The target is a globin-coupled histidine kinase from Gammaproteobacteria, possibly a single domain of it.

Target sequence: MKNTINFQALTEYAKSFSGLTDQHEAVLASVKDEIFQRIPHITDAFYAKLITIEKTKPFLEGRIEQLKKTHSKWLESLFSSAFDSHYTEAMYKVGDVHVKINLPVEFMAGSMTLLSNLIISEIETLTLDSTKKAELTNAVISAIGFCLLIMQQSYQTSFLQRELEPFLKMTGISETLFSNLSSAYTPSN

Starting minibinder sequence: QTLSEEIREEIKDLIEMLRQVEREGGGNMSERQKVFVEFLREAIIDFRAALRVVEKREAEEAAAQ

Predicted complex (target, then binder):
């Protein structure tokens, strides 16, 4: 059972739903130098909060310093990306690996919420007028929503295939029916 | 196909994507391309760590059978 992901279509879907626009990309890029200086603080605060959440600890042990490096580079990309099909594919694969290591799906939504608050707090400290700060806040929410939508698509597809497939083998339900069920959870062709 | 085999394929896909972005830059990548390539490099390291976790789990499951 093979489903080919159309990452251009997924990009368009995720942009449409998140409201992420070319103007948002430009606004984010306009402050990248200021935000890059703050990324270490954002990343440190993010993982300091995660470690206080007992259910996250097993996924962090022995890995925090490397996870901070990856997270920091991802944050840099958020303020300098075109949000194209390459970016979408990378984000989808990140989501898919999280599923494969049994990271609960609620950790994704919770983590993106925490991150949004941390980034918005840093935006409020920038020397910019209130109109620009509001524009940046909207751009951050849309960009993080774009990434979350993509990562959640991989969760839905992988969950259906991984949890339902053993049941289908046990019951003899056809591969065609299983494929149709899993395809209903992805915006592919 | 095992979960570890699937993660290996995803690592290969990310490496090829990284190479494709580098080819598109033609030896003079834009700042945007450089930032994305650096993210891919760190993500590949994390995917390799995830691979080791899944391989250990698969080996333990095989030994229990």
């Amino acid at each position: 059972m093979k489903n080919t992901i159309n990452f251009q279509a997924l990009t368009e879907y995720a942009k449409s739903f998140s409201g992420l626009t070319d103007q948002h990309e430009a606004v984010l890029a306009s402050v990248k130098d200021e935000i890059f200086q703050r990324i270490p603080h954002i990343t440190d605060a993010f993982y300091a909060k995660l470690i206080t959440i007992e259910k996250t600890k097993p996924f962090l042990e022995g890995r925090i310093e490397q996870l901070k490096k990856t997270h920091s580079k991802w944050l840099e990309s958020l303020f300098s990306s075109a949000f194209d099909s390459h970016y979408t594919e990378a984000m989808y694969k990140v989501g898919d690996v999280h599923v494969k290591i049994n990271l609960p799906v609620e950790f994704m939504a919770g983590s993106m919420t925490l991150l949004s608050n941390l980034i918005i707090s840093e935006i409020e400290t920038l020397t910019l007028d209130s109109t620009k700060k509001a524009e940046l806040t909207n751009a951050v929410i849309s960009a993080i929503g774009f990434c979350l939508l993509i990562m959640q698509q991989s969760y839905q597809t992988s969950f259906l295939q991984r949890e339902l497939e053993p049941f289908l083998k046990m019951t003899g339900i056809s591969e065609t029916l299983f494929s149709n069920l899993s395809s209903a959870y992805t915006p592919s062709n | 196909q095992t979960l570890s085999e699937e993660i290996r394929e995803e690592i290969k896909d990310l490496i090829e994507m990284l190479r494709q972005v580098e080819r598109e830059g033609g030896g003079n990548m834009s700042e945007r391309q450089k930032v994305f390539v650096e993210f891919l490099r760190e993500a590949i390291i994390d995917f390799r760590a995830a691979l080791r976790v899944v391989e250990k789990r698969e080996a333990e499951e095989a030994a229990a059978q």

All structures and outcomes described here are computed, and none has been tested in the laboratory.

Trial 1 makes the mutation Glu10Lys in the binder's first helix. Glu10 forms a salt bridge with target Lys100 and lies against the like-charged target Asp96. The calculation strongly disfavors the mutation, and the starting design remains the running best. The variant has no reliable placement on the target. A likely reason is that the new positive charge falls between target Lys93 and Lys100, where repulsion could outweigh any attraction to Asp96.

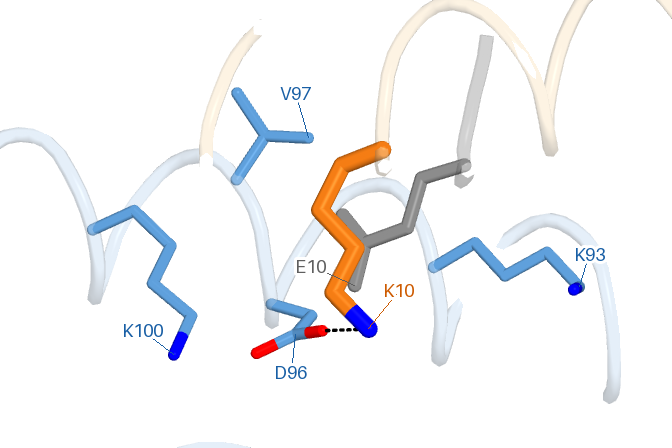
Glu10Lys is shown near target Lys93, Asp96, Val97 and Lys100, with the old side chain in gray, the new one in orange and target residues in blue. In every panel, a dashed line is a polar contact in that particular model; the description keeps to bonds found in a majority of the models.

Trial 2 combines Ile7Val, Glu10Arg, Leu40Val and Phe47His. Binder Ile7 and Glu10 both contact target Lys100, Leu40 grazes target Ala90, and Phe47 rests on target Lys93, Val94 and Val97. This set is heavily disfavored, and its position on the target is uncertain. Arginine may repeat the charge problem of trial 1, and histidine is a more polar partner for the target's valines, but the effects cannot be separated.

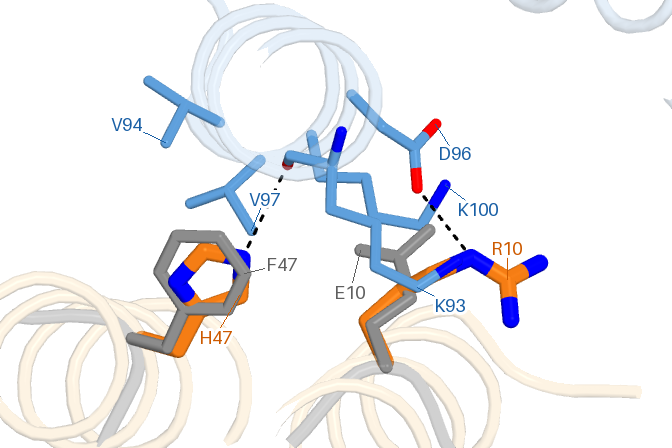
Glu10Arg and Phe47His are shown with target Lys93, Val94, Asp96, Val97 and Lys100.

Trial 3 introduces Glu10Asn, replacing the acid beside target Asp96 and Lys100 with a shorter, neutral amide. It is disfavored by the calculation, though less severely than lysine. Asn10 hydrogen-bonds to target Lys93 and Asp96 but does not reach Lys100. These bonds, exposed to competition from water, may be poor compensation for the longer side chain's contact with Lys100.

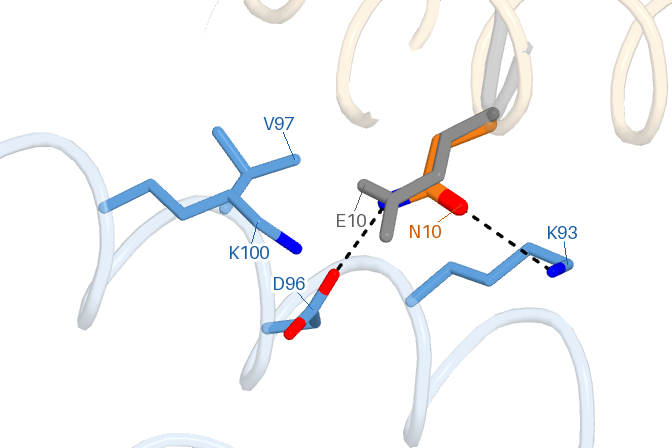
Glu10Asn is shown among target Lys93, Asp96, Val97 and Lys100.

Trial 4 tests Glu38His in the binder's second helix, where Glu38 lies against target Lys73. The calculation disfavors it by a wide margin and yields no dependable binding arrangement. The ring may fit poorly beside the lysine, but the single contact made by Glu38 does not explain so large an effect.

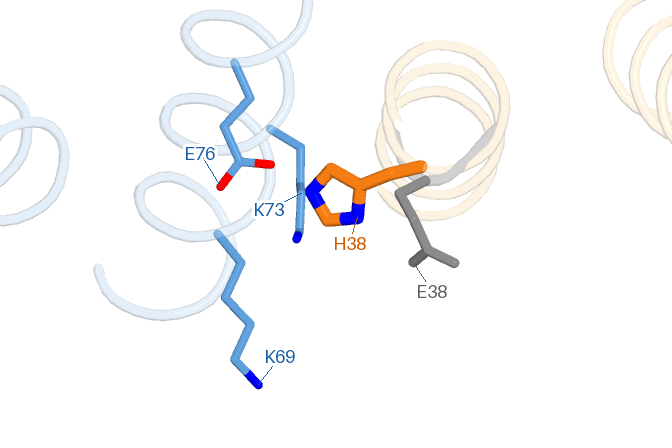
Glu38His, overlaid on the earlier design's pose, is shown with target Lys69, Lys73 and Glu76.

Trial 5 brings together Leu14Ile, Glu31Ile, Leu40Asp and Ala43Ser. Binder Leu14 sits against target Ala90 and Lys93, while Glu31, Leu40 and Ala43 only brush target Lys32, Ala90 and Thr70, respectively. The combination is strongly disfavored, and the binder cannot be placed with confidence. Aspartate and serine put polar groups at previously nonpolar positions, which could disturb the interface or the binder's own fold, although no individual mutation can be blamed.

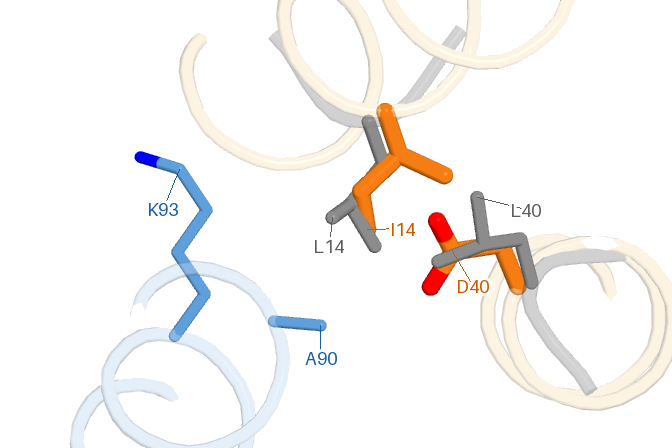
Leu14Ile and Leu40Asp, overlaid on the earlier design's pose, are shown with target Ala90 and Lys93.

Trial 6 makes Glu6Gln, Asp13Phe, Phe39Leu and Phe47Trp. Binder Glu6 and Asp13 form salt bridges with target Lys100 and Lys93, respectively. Phe39 contacts target Lys73, Trp74 and Met91, and Phe47 covers target Lys93, Val94 and Val97. The calculation again comes out far against the variant, leaving its pose unresolved. Removing these acids while resizing both aromatic side chains plausibly costs charge pairing and shape fit together.

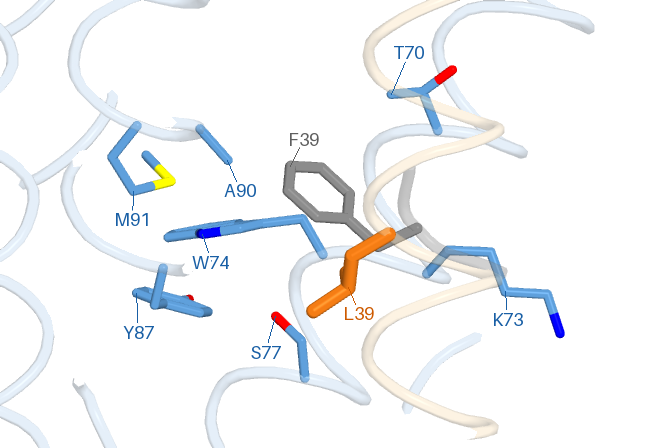
Phe39Leu, overlaid on the earlier design's pose, is shown with target residues including Lys73, Trp74, Tyr87 and Met91.

Trial 7 introduces Leu3Asp near the binder's N-terminus, where Leu3 touches target Lys100. The mutation is favored by the calculation and is carried forward in a new running best. Asp3 keeps the Lys100 contact and adds a salt bridge to target Arg162, so an acid probably suits this basic patch better than leucine does. The gain comes despite the loss of the salt bridge from binder Glu10 to target Lys100 and of a hydrogen bond from binder Arg32 to the backbone of target Ser80. Like charges also draw closer, with binder Glu6 near target Asp96 and binder Arg57 near target Arg162.

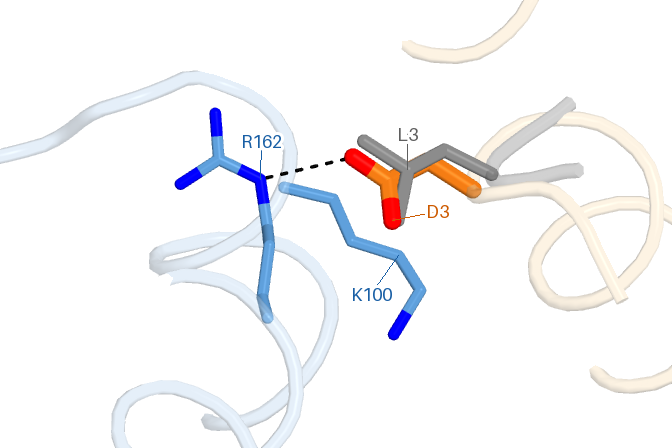
Leu3Asp is shown with target Lys100 and Arg162.

Trial 8 combines Ile7Ala, Val35Lys, Leu40Gln and Phe47Leu. Binder Val35 nestles among target Phe36, Glu76, Ser77 and Ser80, while Ile7 meets target Lys100, Leu40 skims target Ala90, and Phe47 lies on target Lys93, Val94 and Val97. The set is sharply disfavored, with no trustworthy model of the complex. Every mutation either shrinks a nonpolar side chain or makes it polar, so lost hydrophobic packing is a reasonable explanation for the group as a whole.

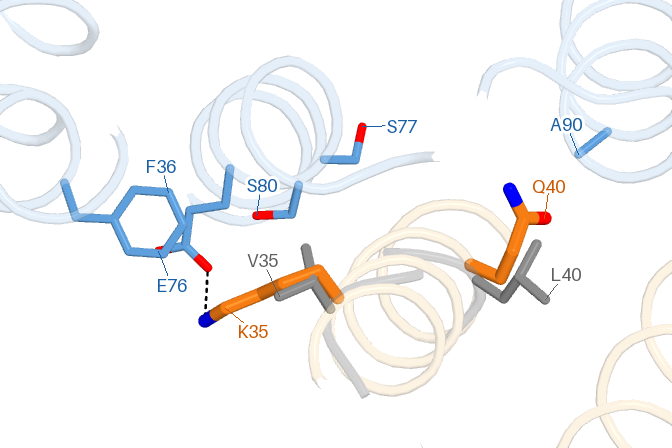
Val35Lys and Leu40Gln are shown with target Phe36, Glu76, Ser77, Ser80 and Ala90.

Trial 9 tests Phe39Trp. In the running best, binder Phe39 contacts target Lys73 and Trp74. The calculation has no clear preference, and the running best is unchanged. Trp39 keeps those partners and extends to target Tyr87, Ala90 and Met91. This largely hydrophobic pocket appears to accept either ring, and the wider contact brings no evident advantage by itself.

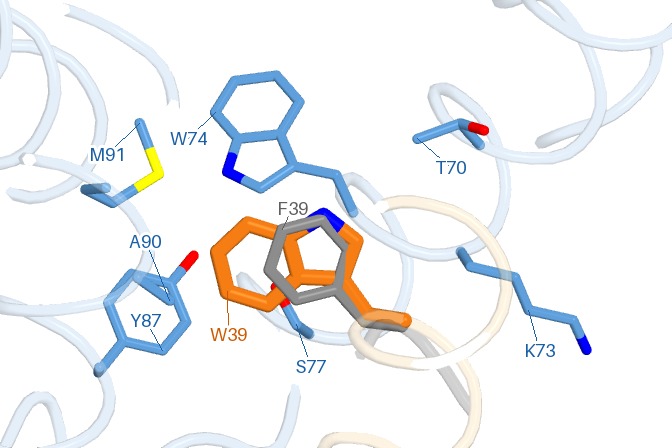
Phe39Trp is shown with target residues including Lys73, Trp74, Tyr87, Ala90 and Met91.

Trial 10 makes Glu10Met, Glu38Asn, Phe39Trp and Ala43Leu. Binder Glu10 now lies against target Lys93 and Asp96, Glu38 pairs with target Lys73 near the like-charged Glu76, Phe39 contacts target Lys73 and Trp74, and Ala43 scarcely reaches target Thr70. The calculation favors this variant, which becomes the running best with all four mutations.

Binder Met10 stretches across target Lys93, Asp96, Val97 and Lys100, Leu43 reaches target Val94, and Ile7 gains contact with target Val97. Trp39 fills the pocket as in trial 9, and Asn38 stays against target Lys73 without a salt bridge. The benefit probably comes from better coverage of the target's valines and lysine hydrocarbon stems, along with fewer acids near Asp96 and Glu76. Phe39Trp was neutral alone, which points toward the other mutations or their combination without singling one out.

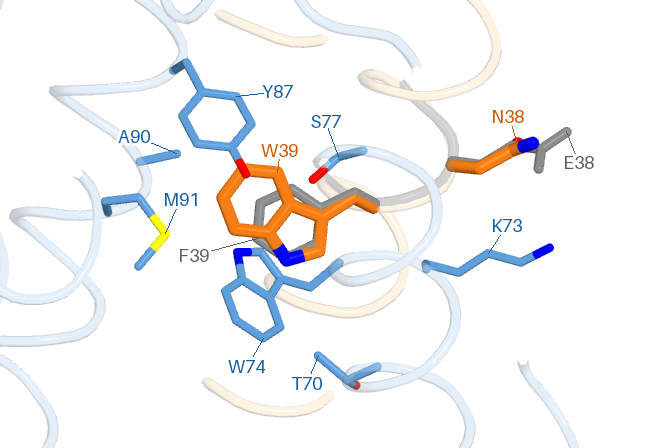
Phe39Trp and Glu38Asn are shown with target residues including Thr70, Lys73, Trp74, Tyr87 and Met91.

Trial 11 introduces Ile7Gln, Arg32Gln, Val35His and Glu42Ser. Binder Ile7 contacts target Val97 and Lys100, Arg32 lies on target Ser81 and Ala82, and Val35 sits among target Phe36, Glu76, Ser77 and Ser80. Glu42 hydrogen-bonds to target Gln66 and Thr70 and runs alongside Lys69 and Lys73. The variant is strongly disfavored by the calculation.

Gln7 hardly meets the target, His35 loses target Glu76 and Ser77, and Ser42 keeps hydrogen bonds to Gln66 and Thr70 but no longer reaches the lysines. Binder Met10 also loses target Val97, and binder Glu31 loses a salt bridge with target Lys32. New hydrogen bonds, including one from Gln32 to the backbone of target Ser80, apparently do not offset these losses.

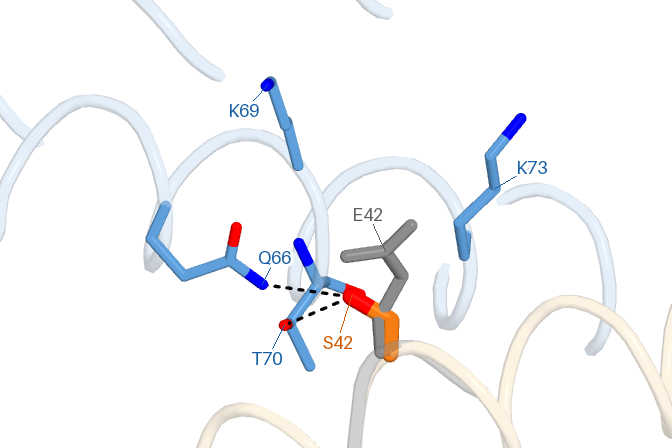
Glu42Ser is shown with target Gln66, Lys69, Thr70 and Lys73.

Trial 12 makes Ile45Val, shortening a binder side chain that rests on target Gln66. The mutation is neither favored nor disfavored and is not retained. Val45 preserves the contact, which suggests that isoleucine's extra carbon contributes little.

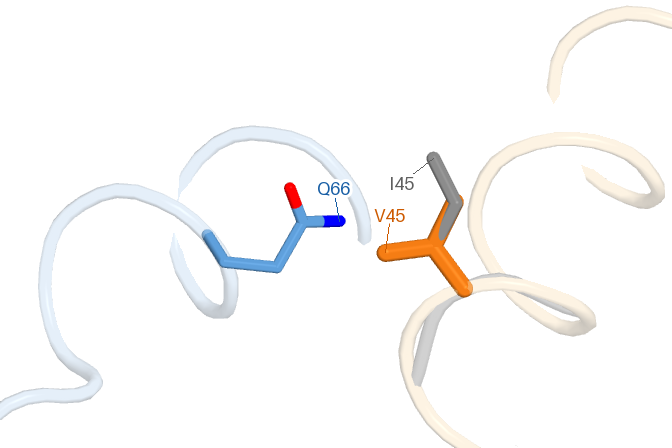
Ile45Val is shown beside target Gln66.

Trial 13 combines Asp13Glu, Gln20Glu, Trp39Phe and Arg41Glu. Binder Asp13 pairs with target Lys93 near Glu89, Gln20 grazes target His86, Trp39 occupies the pocket by target Trp74, and Arg41 has no persistent target contact. The calculation rates the variant about level with the running best, which stands. Glu13 keeps the salt bridge, and Glu20 and Glu41 remain peripheral. Phe39 gives up target Tyr87 and Ala90, and binder Ile7 loses target Val97. As in trial 9, either aromatic ring seems adequate at position 39.

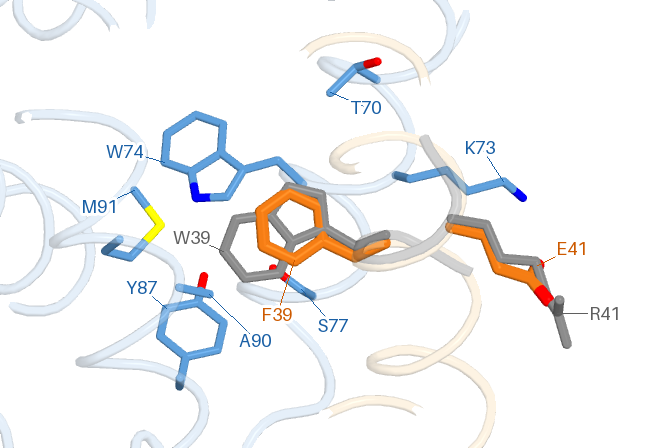
Trp39Phe and Arg41Glu are shown with target residues including Lys73, Trp74, Tyr87, Ala90 and Met91.

Trial 14 tests Ala49Ile, at a binder position that only just touches target Arg63. The calculation is essentially indifferent, so alanine stays. Ile49 lies against target Arg63 and Gln66, but binder Asp46 loses its hydrogen bond to Gln66. The gain and the loss may cancel at this polar edge.

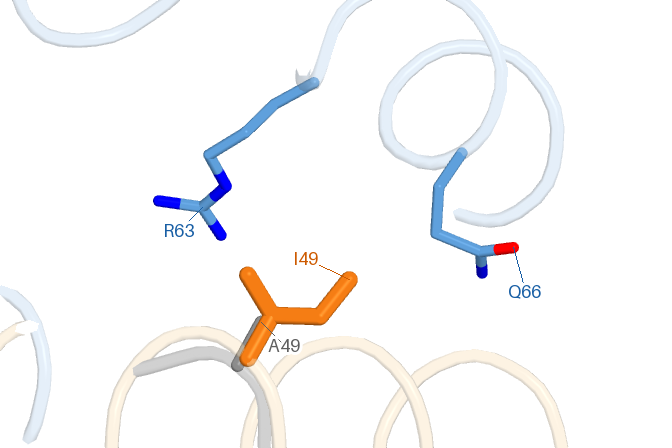
Ala49Ile is shown with target Arg63 and Gln66.

Trial 15 makes Glu6Pro, Met10Val, Ala49Lys and Val54Lys. Binder Glu6 forms a salt bridge with target Lys100, and Met10 spans target Lys93, Asp96, Val97 and Lys100. Ala49 lightly touches target Arg63, as Val54 does target Lys100 and Ile101. The calculation strongly disfavors the set.

Pro6 cannot form the salt bridge, and Val10 reaches only target Lys93 and Val97. Binder Asp3 loses target Lys100 and Arg162, and binder Ile7 loses target Val97. Proline and valine are both poorer helix formers than the residues they replace, so the start of the first helix may be loosened. Gains on the second helix, including Lys49 against target Gln66, a hydrogen bond from Lys54 to the backbone of target Lys100 and a salt bridge from Asp46 to target Arg63, do not appear to compensate.

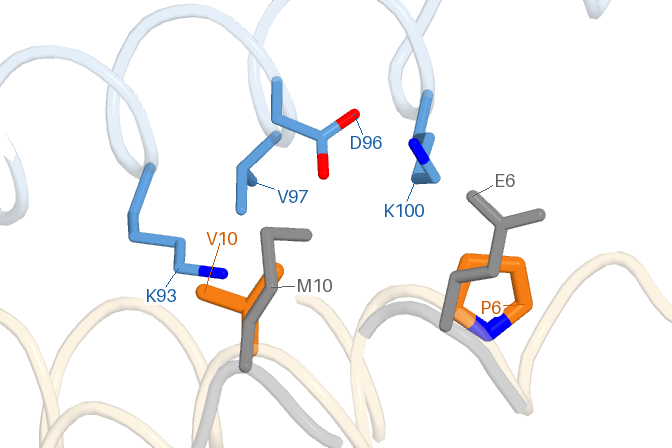
Met10Val and Glu6Pro are shown with target Lys93, Asp96, Val97 and Lys100.

The best design overall is that of trial 10, carrying Leu3Asp, Glu10Met, Glu38Asn, Phe39Trp and Ala43Leu. The calculation favors it greatly over the starting design and models its interface with confidence.

Final sequence: QTDSEEIREMIKDLIEMLRQVEREGGGNMSERQKVFVNWLRELIIDFRAALRVVEKREAEEAAAQ

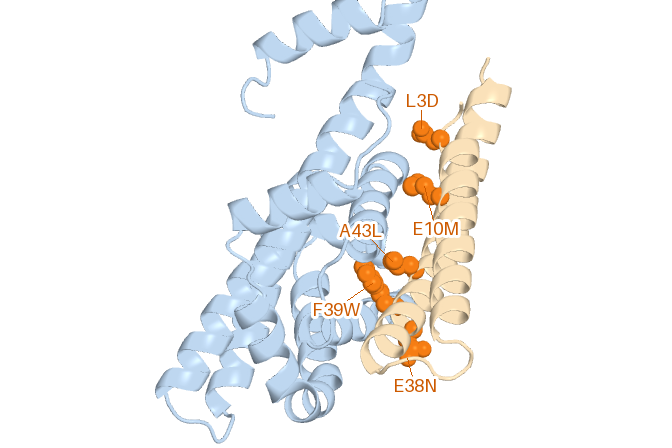
The final complex is shown with the target in pale blue, the binder in pale orange and the side chains that differ from the start as orange spheres.

For this target, the predictions favor a hydrophobic center bordered by acids. Binder position 39 takes phenylalanine or tryptophan against target Trp74 and Met91, while Ile7, Met10, Leu43 and Phe47 cover the patch around target Val94 and Val97. Binder Leu14, Val35 and Phe36 extend the packing. At the border, the favored design has acids at positions 3, 6 and 13 facing target Arg162, Lys100 and Lys93, and Glu42 and Asp46 hydrogen-bonding to target Gln66 and Thr70. Modest changes at positions 45 and 49 make little predicted difference.

The predictions argue against lysine or asparagine at position 10 and histidine at position 38. With less certainty, because the mutations came in groups, they also argue against arginine at position 10, proline at position 6, stripping away the acids that pair with target lysines, and shrinking the central hydrophobic side chains or making them polar.